# Editing a nanobody against a Bacillaceae DUF2624 protein

The target, a DUF2624 domain-containing protein from Bacillaceae: MNLYQQLVKQKLKTITPEELVAYSQDYGLPITVSQAKKILHLARTNDINVFDPQERKKWVRELAKITSPEIAKKANELFLKFVQKK

The starting binder, a nanobody (VHH): EVQLVESGGGLVQPGGSLRLSCAASGFILIFYSMSWVRQAPGKGLEWIGRILVLGETNYNPSLESLVTISRDNSKNTLYLQMNSLRAEDTATYYCARIAPGAGRQPGLGGMDVWGQGTTVTVSS

Computed backbone of the complex, before any changes:
Amino acid sequence: MNLYQQLVKQKLKTITPEELVAYSQDYGLPITVSQAKKILHLARTNDINVFDPQERKKWVRELAKITSPEIAKKANELFLKFVQKK
Amino acid sequence: EVQLVESGGGLVQPGGSLRLSCAASGFILIFYSMSWVRQAPGKGLEWIGRILVLGETNYNPSLESLVTISRDNSKNTLYLQMNSLRAEDTATYYCARIAPGAGRQPGLGGMDVWGQGTTVTVSS
Repeated sequence: MNLYQQLVKQKLKTITPEELVAYSQDYGLPITVSQAKKILHLARTNDINVFDPQERKKWVRELAKITSPEIAKKANELFLKFVQKK
Repeated sequence: EVQLVESGGGLVQPGGSLRLSCAASGFILIFYSMSWVRQAPGKGLEWIGRILVLGETNYNPSLESLVTISRDNSKNTLYLQMNSLRAEDTATYYCARIAPGAGRQPGLGGMDVWGQGTTVTVSS
């Protein structure tokens, strides 16, 4: 697990729903605070490794249930760009 | 405590190049959009450019060919590379952190933490 993965996992533990909404606005992903709360609850209670491609597919499906297929697809694309940028 | 400390300023000849550094402490730089701004003696603030969380850069069109913003996340440090420097580039250069949600605001918008600046003098 590289430095970026460690930093992302640490941030996931501390990010607030309001911060998640703020980041999503910067990237055109309109989510509500209620949706952000559900997303963070799911991520924190299910030891899912989003850096594993198979586990990420499960995460994207759950994200689509909370938000929409369109938002989940775009979020997955943005996540892959973030990982590639290092 | 959240801090930004610029360094790398000094005297440089016209046509020269210089790389400024901005060391961040008290926060993890990769989770924030960051900006560079300068102020020439007796002038107002001039926005240079920004780098967004995912690495996209946006520059002041008048400076775009002369500057490059980058970062080294392992050192928690932001950089401003300047080339083909001219006397008019003499200024105090500041880095600034951009608040979450403000990364797409134009120009000087959204900056919540500023450094103290580093002075660049372009002279023969």

The site is mostly helical. The binder's CDR1 lies against target Y4, L7 and K11, CDR2 meets target Y27, L78 and F82, and CDR3 covers target Y23 and D26. Framework residue N73 reaches K86 in the target's tail. Numbering is sequential along each chain and follows no antibody scheme.

All structures and binding effects here are inferred by computation, and none has been measured. Each candidate is built on, and compared with, the best design so far, which I call the working design.

## CDR3 beside target D26

The first candidate is G101M, and predicted binding worsens. Binder G101 hydrogen bonds through its backbone to target D26, while the methionine variant has no reliable placement on the target. Glycine takes up little room and allows unusual backbone angles, and either property could matter here.

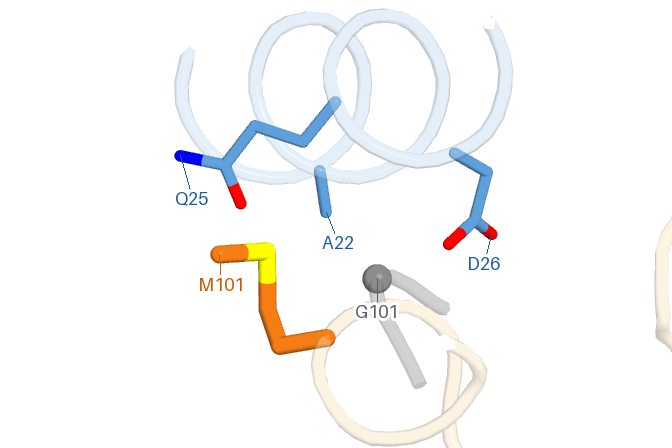
G101M laid onto the earlier pose, with the old side chain gray, the new one orange and target A22, Q25 and D26 blue. These views use one predicted model apiece and draw its polar contacts as dashes; the text follows the consensus of the predictions, so the two can differ.

Taken alone, the G101V variant is predicted to bind about as tightly as the working design. The valine only grazes target A22, and the binder shifts. Binder V53 loses its hydrogen bond to target Y27, and binder G103 and R104 lose theirs to target D26. In exchange, binder R50 forms a salt bridge with D26, and binder L52 settles against D26 and Y27. Valine therefore seems to be tolerated through a rearrangement that breaks even. It is not kept.

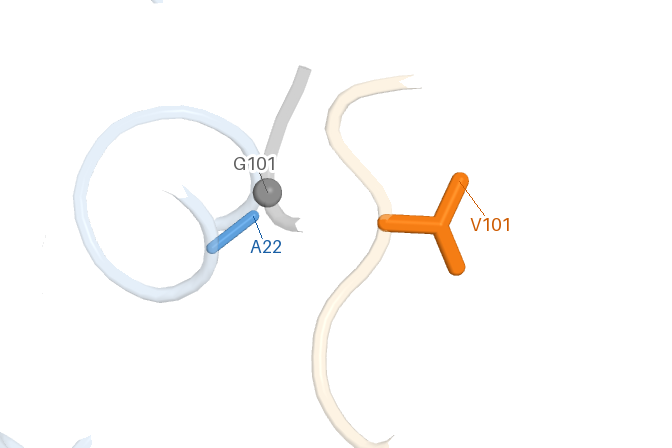
G101V beside target A22, with the old binder laid onto the new pose.

With G101N, the modelled association seems to deteriorate. Asparagine can form hydrogen bonds of its own, but no dependable pose emerges to show anything replacing the glycine's bond to target D26. Polarity alone does not appear to be enough, and G101 stays.

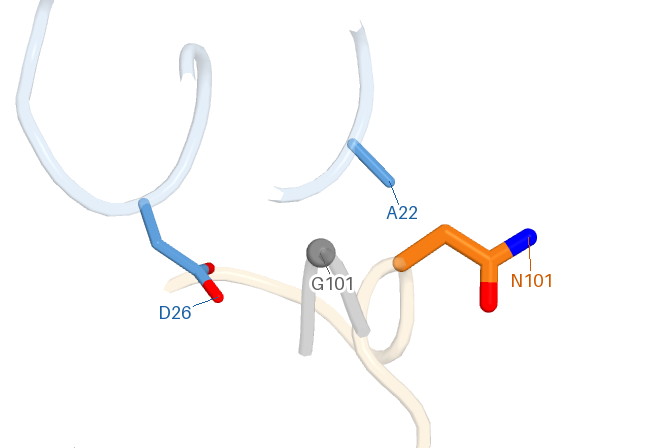
G101N laid onto the earlier pose, near target A22 and D26.

## CDR1 against target L7 and K11

Next is F31L, for which computed binding worsens. Binder F31 rests against target L7 and K11, and its backbone hydrogen bonds to target Y23. Leucine is still hydrophobic but lacks the broad, flat ring, and the variant cannot be placed with confidence.

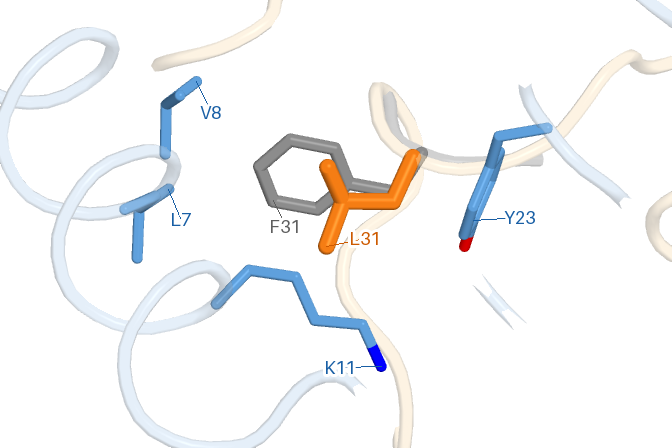
F31L among target L7, V8, K11 and Y23.

On its own, F31M is expected to bind less tightly than the working design. Methionine is flexible enough to adapt to many hydrophobic surfaces, yet the pose is again uncertain. Both replacements suggest that the patch around target L7 and K11 prefers the size and rigidity of phenylalanine, so F31 is retained.

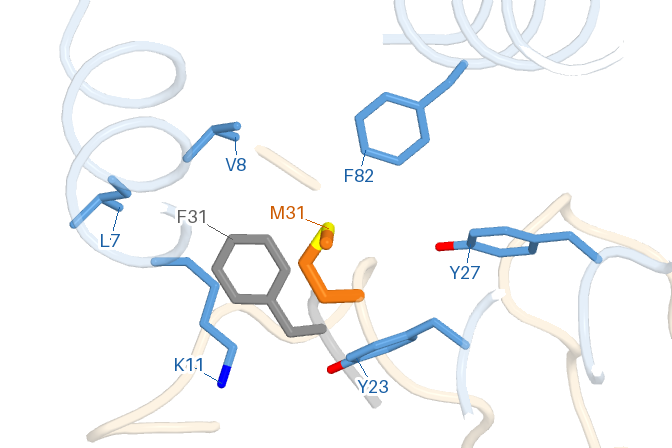
F31M with target L7, V8, K11, Y23, Y27 and F82.

## CDR2 and CDR3 around target Y23 and Y27

With V53I, the predicted association improves. The valine contributes a backbone hydrogen bond to target Y27. That bond is not seen in this candidate, but the isoleucine presses against target Y23 and F82. It keeps valine's branching and adds a carbon, which plausibly lets it reach these aromatic rings. V53I enters the working design.

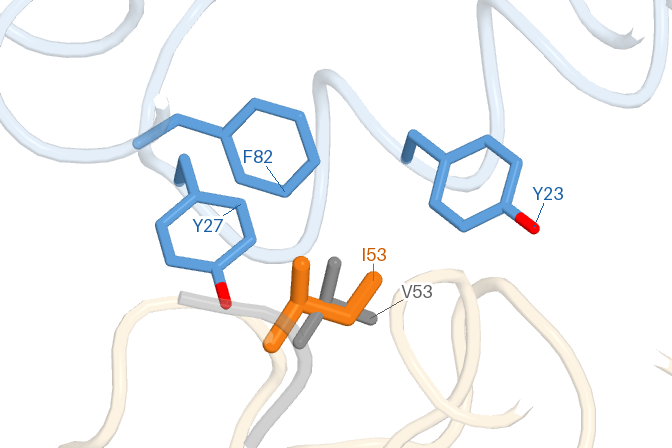
V53I beside target Y23, Y27 and F82.

For G101Y, predicted binding worsens sharply. The glycine's backbone bond to target D26 gives way to a complex with no trustworthy pose. A large ring may be hard to accommodate where the loop runs so close to the target helix, and the edit is dropped.

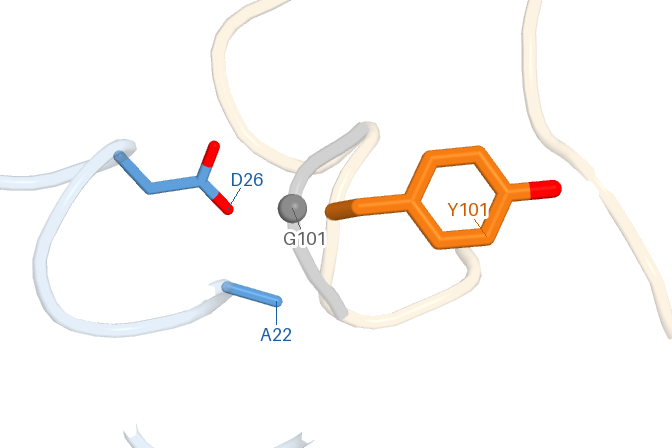
G101Y near target A22 and D26.

By itself, P100L is computed to bind about as tightly as the working design. Binder P100 lies against target Y23, and leucine keeps that contact while extending to target E19. The extra reach brings no clear gain, perhaps because a charged glutamate is a poor partner for a hydrocarbon. Proline stays.

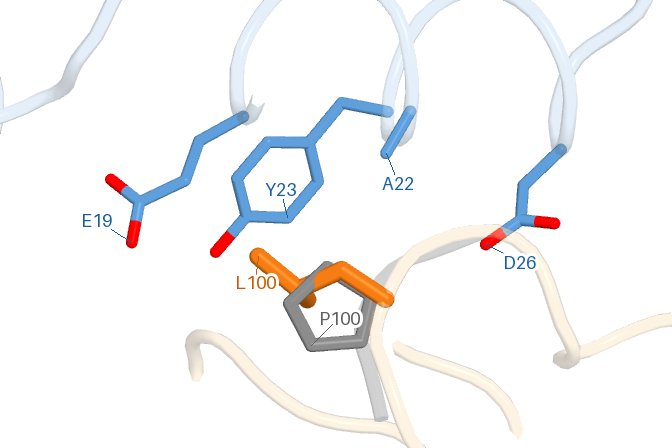
P100L with target E19, A22, Y23 and D26.

With L54F, the modelled association weakens. In the working design, binder L54 sits against target Y27 and F82. Phenylalanine keeps these, adds target L78 and makes a backbone hydrogen bond to target K85. Elsewhere, binder R104 gains contact with target D26, while binder I30 comes away from target L7. The larger ring may disturb how CDR1 sits, but the contacts do not clearly explain the decline. L54 is retained.

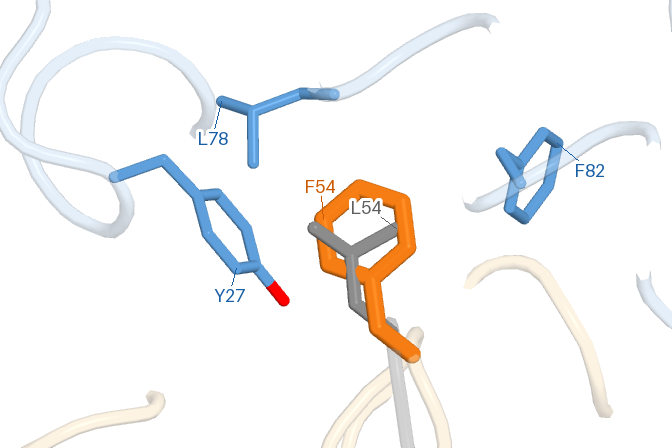
L54F against target Y27, L78 and F82.

## The loops facing target L7, A22 and K85

The next edit is I28F, and predicted binding improves. Both side chains lie on target L7, though the ring may cover it more fully. There are also changes farther away: binder L54 reaches target K81, binder G101 forms a backbone-to-backbone hydrogen bond with target A22, and binder N73 loses its bond to the backbone of target K86. The benefit could be local or could come from this wider adjustment. I28F is carried forward with V53I.

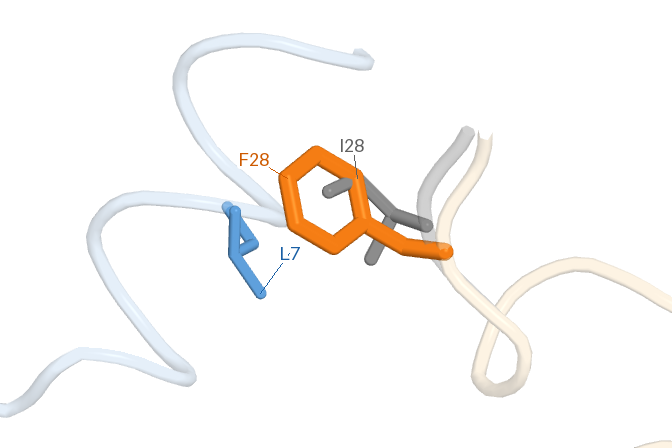
I28F beside target L7.

Taken alone, the F28D variant is predicted to bind less tightly than the working design. Aspartate still contacts target L7, but it offers less nonpolar surface and puts a charge beside a side chain that cannot stabilize it. That mismatch is the likely cost, and F28 stays.

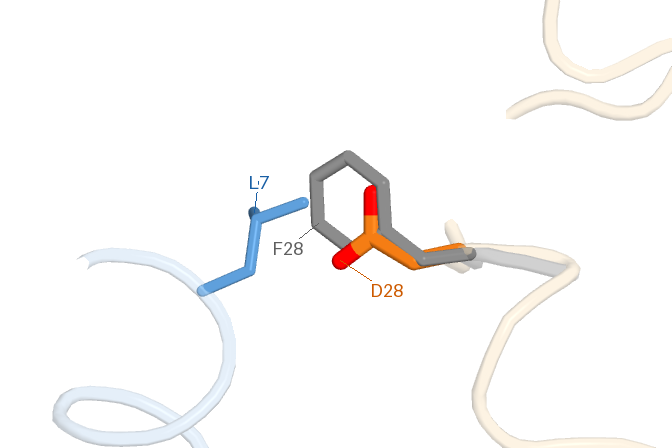
F28D beside target L7.

With P100L, now on the design carrying F28, the computed association seems to hold. Leucine again adds target E19 to the contact with target Y23. This time the binder loses the G101 backbone bond to target A22, along with an I53 backbone bond to target Y27 that is present in the working design. With no net advantage, the edit is left out.

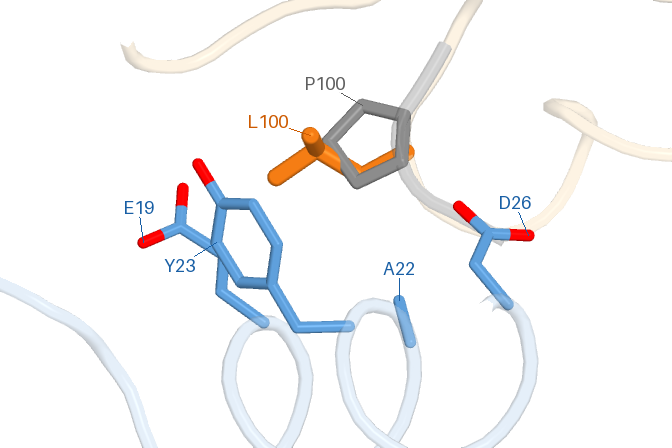
P100L near target E19, A22, Y23 and D26.

For G55Y, predicted binding holds. Binder G55 only brushes target K85, whereas tyrosine lies along it and hydrogen bonds to the backbone of target K86. These lysines end the target chain and may be mobile, which could explain why engaging them earns so little. G55 is retained.

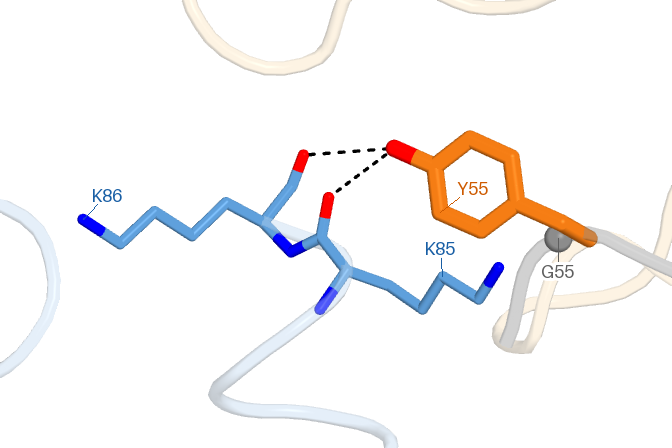
G55Y with target K85 and K86.

On its own, F28Y is expected to bind about as tightly as the working design. Tyrosine rests on target L7 just as phenylalanine does, so the ring appears to be the useful feature and the hydroxyl neutral. The working design keeps F28.

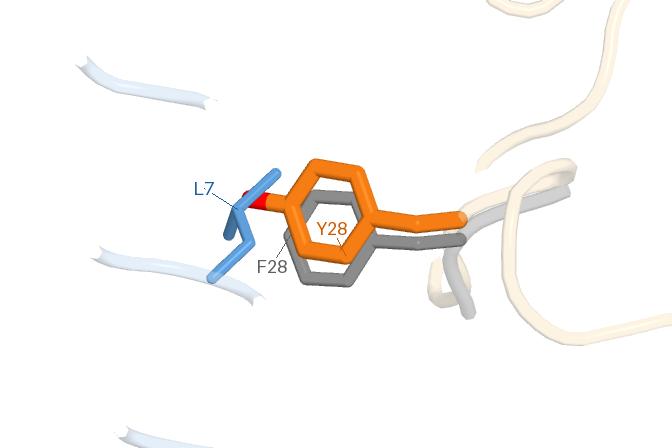
F28Y beside target L7.

With G101Q, the modelled association deteriorates badly. At this stage the glycine's backbone hydrogen bonds to both target A22 and D26. Glutamine makes neither bond and only skims A22. Its side chain probably keeps the loop backbone from approaching the helix, and the edit is discarded.

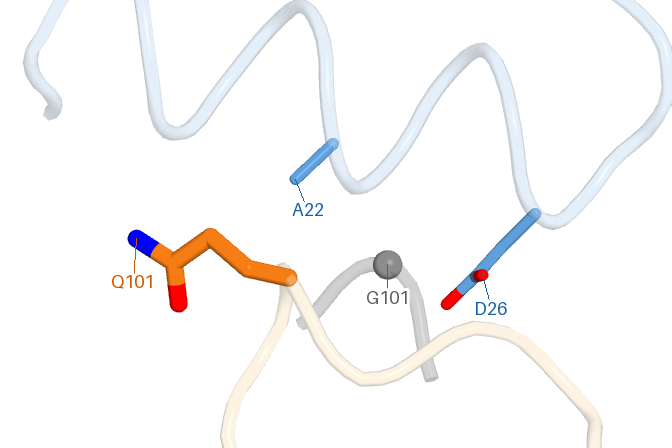
G101Q near target A22 and D26.

## Target Y27 and the surrounding surface

In the case of L52D, predicted binding improves. Binder L52 makes only glancing contact with target Y27, while the shorter aspartate sits against it. Binder S33 now hydrogen bonds to that tyrosine, and binder R104 leans on it too. Binder N73 regains its bond to the backbone of target K86, and the G101 bond to target A22 is lost.

Tyrosine has a polar hydroxyl as well as a ring, so a smaller, polar neighbor may let the loops close around it. The same amino acid fares poorly at binder position 28, where its partner is a leucine. L52D joins the working design.

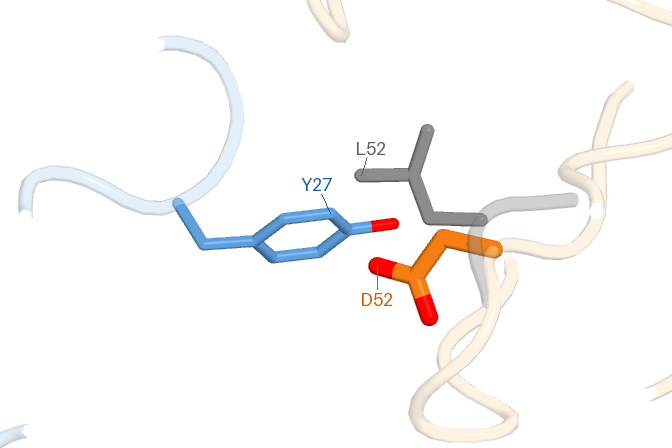
L52D beside target Y27.

By itself, S33A is computed to bind about as tightly as the working design. Alanine removes the serine's hydrogen bond to target Y27 and makes no lasting contact of its own. That bond thus seems dispensable and is unlikely to be the main reason L52D helps. S33 stays.

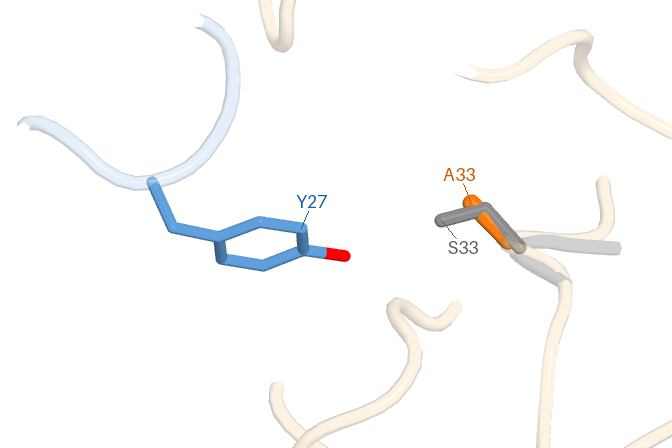
S33A near target Y27.

With Y32W, the predicted association seems to hold. Neither aromatic residue touches the target consistently, so the larger ring has no evident partner. Binder N73 loses its bond to target K86 at no apparent cost. The edit is not kept.

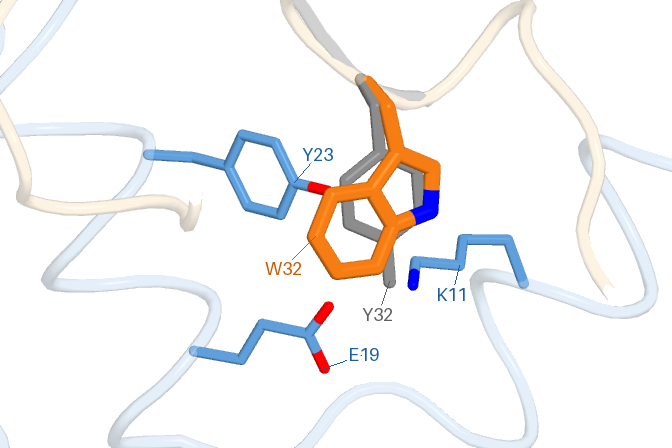
Y32W with target K11, E19 and Y23.

For A102G, modelled binding is about unchanged. Alanine and glycine both sit at the very edge of contact with target D26, which suggests that the methyl group does little for the interface. A102 is retained.

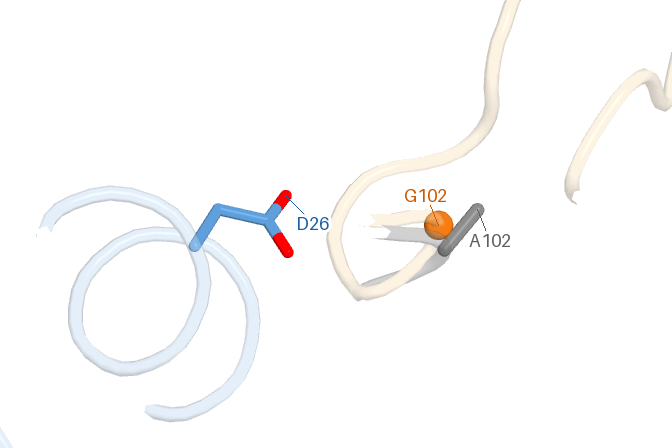
A102G beside target D26.

## The whole interface

The best design overall carries I28F, L52D and V53I. It is predicted to bind far better than the starting nanobody, and its interface is modelled with confidence.

Its sequence: EVQLVESGGGLVQPGGSLRLSCAASGFFLIFYSMSWVRQAPGKGLEWIGRIDILGETNYNPSLESLVTISRDNSKNTLYLQMNSLRAEDTATYYCARIAPGAGRQPGLGGMDVWGQGTTVTVSS

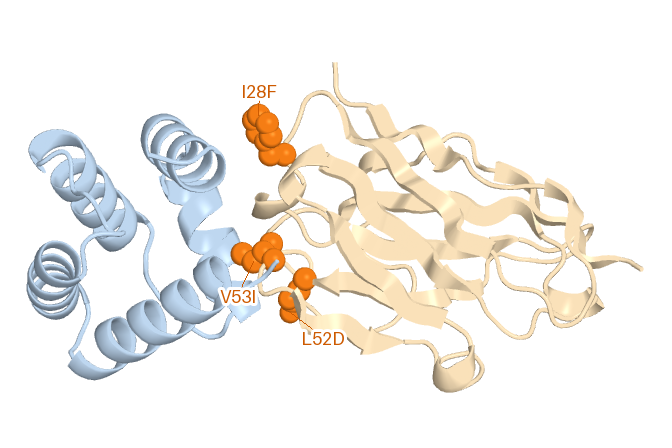
The whole final complex, with the target pale blue, the binder pale orange and the side chains that differ from the start shown as orange spheres.

The predictions favor aromatic side chains in CDR1 against the target's N-terminal helix. Binder position 28 does well with phenylalanine or tyrosine over target L7, and worse with aspartate. Position 31 prefers phenylalanine to leucine or methionine, and in the final model its ring lies among target L7, V8, K11 and F82.

In CDR2, they favor branched aliphatic residues of the appropriate size. Binder I53 fits against target Y23, Y27 and F82. Binder L54 meets target Y27, L78, K81 and F82, and enlarging it to phenylalanine weakens predicted binding. At neighboring position 52, the small, polar aspartate is preferred to leucine beside target Y27.

In CDR3, they favor keeping glycine at 101, where the backbone can hydrogen bond to target D26. Methionine, asparagine and especially tyrosine and glutamine are best avoided, and valine only breaks even with a shifted pose. Reaching for target E19 or the terminal lysines brings no predicted gain, so the priority is a close fit around target L7, Y23, Y27 and F82 that leaves the CDR3 backbone free to approach D26.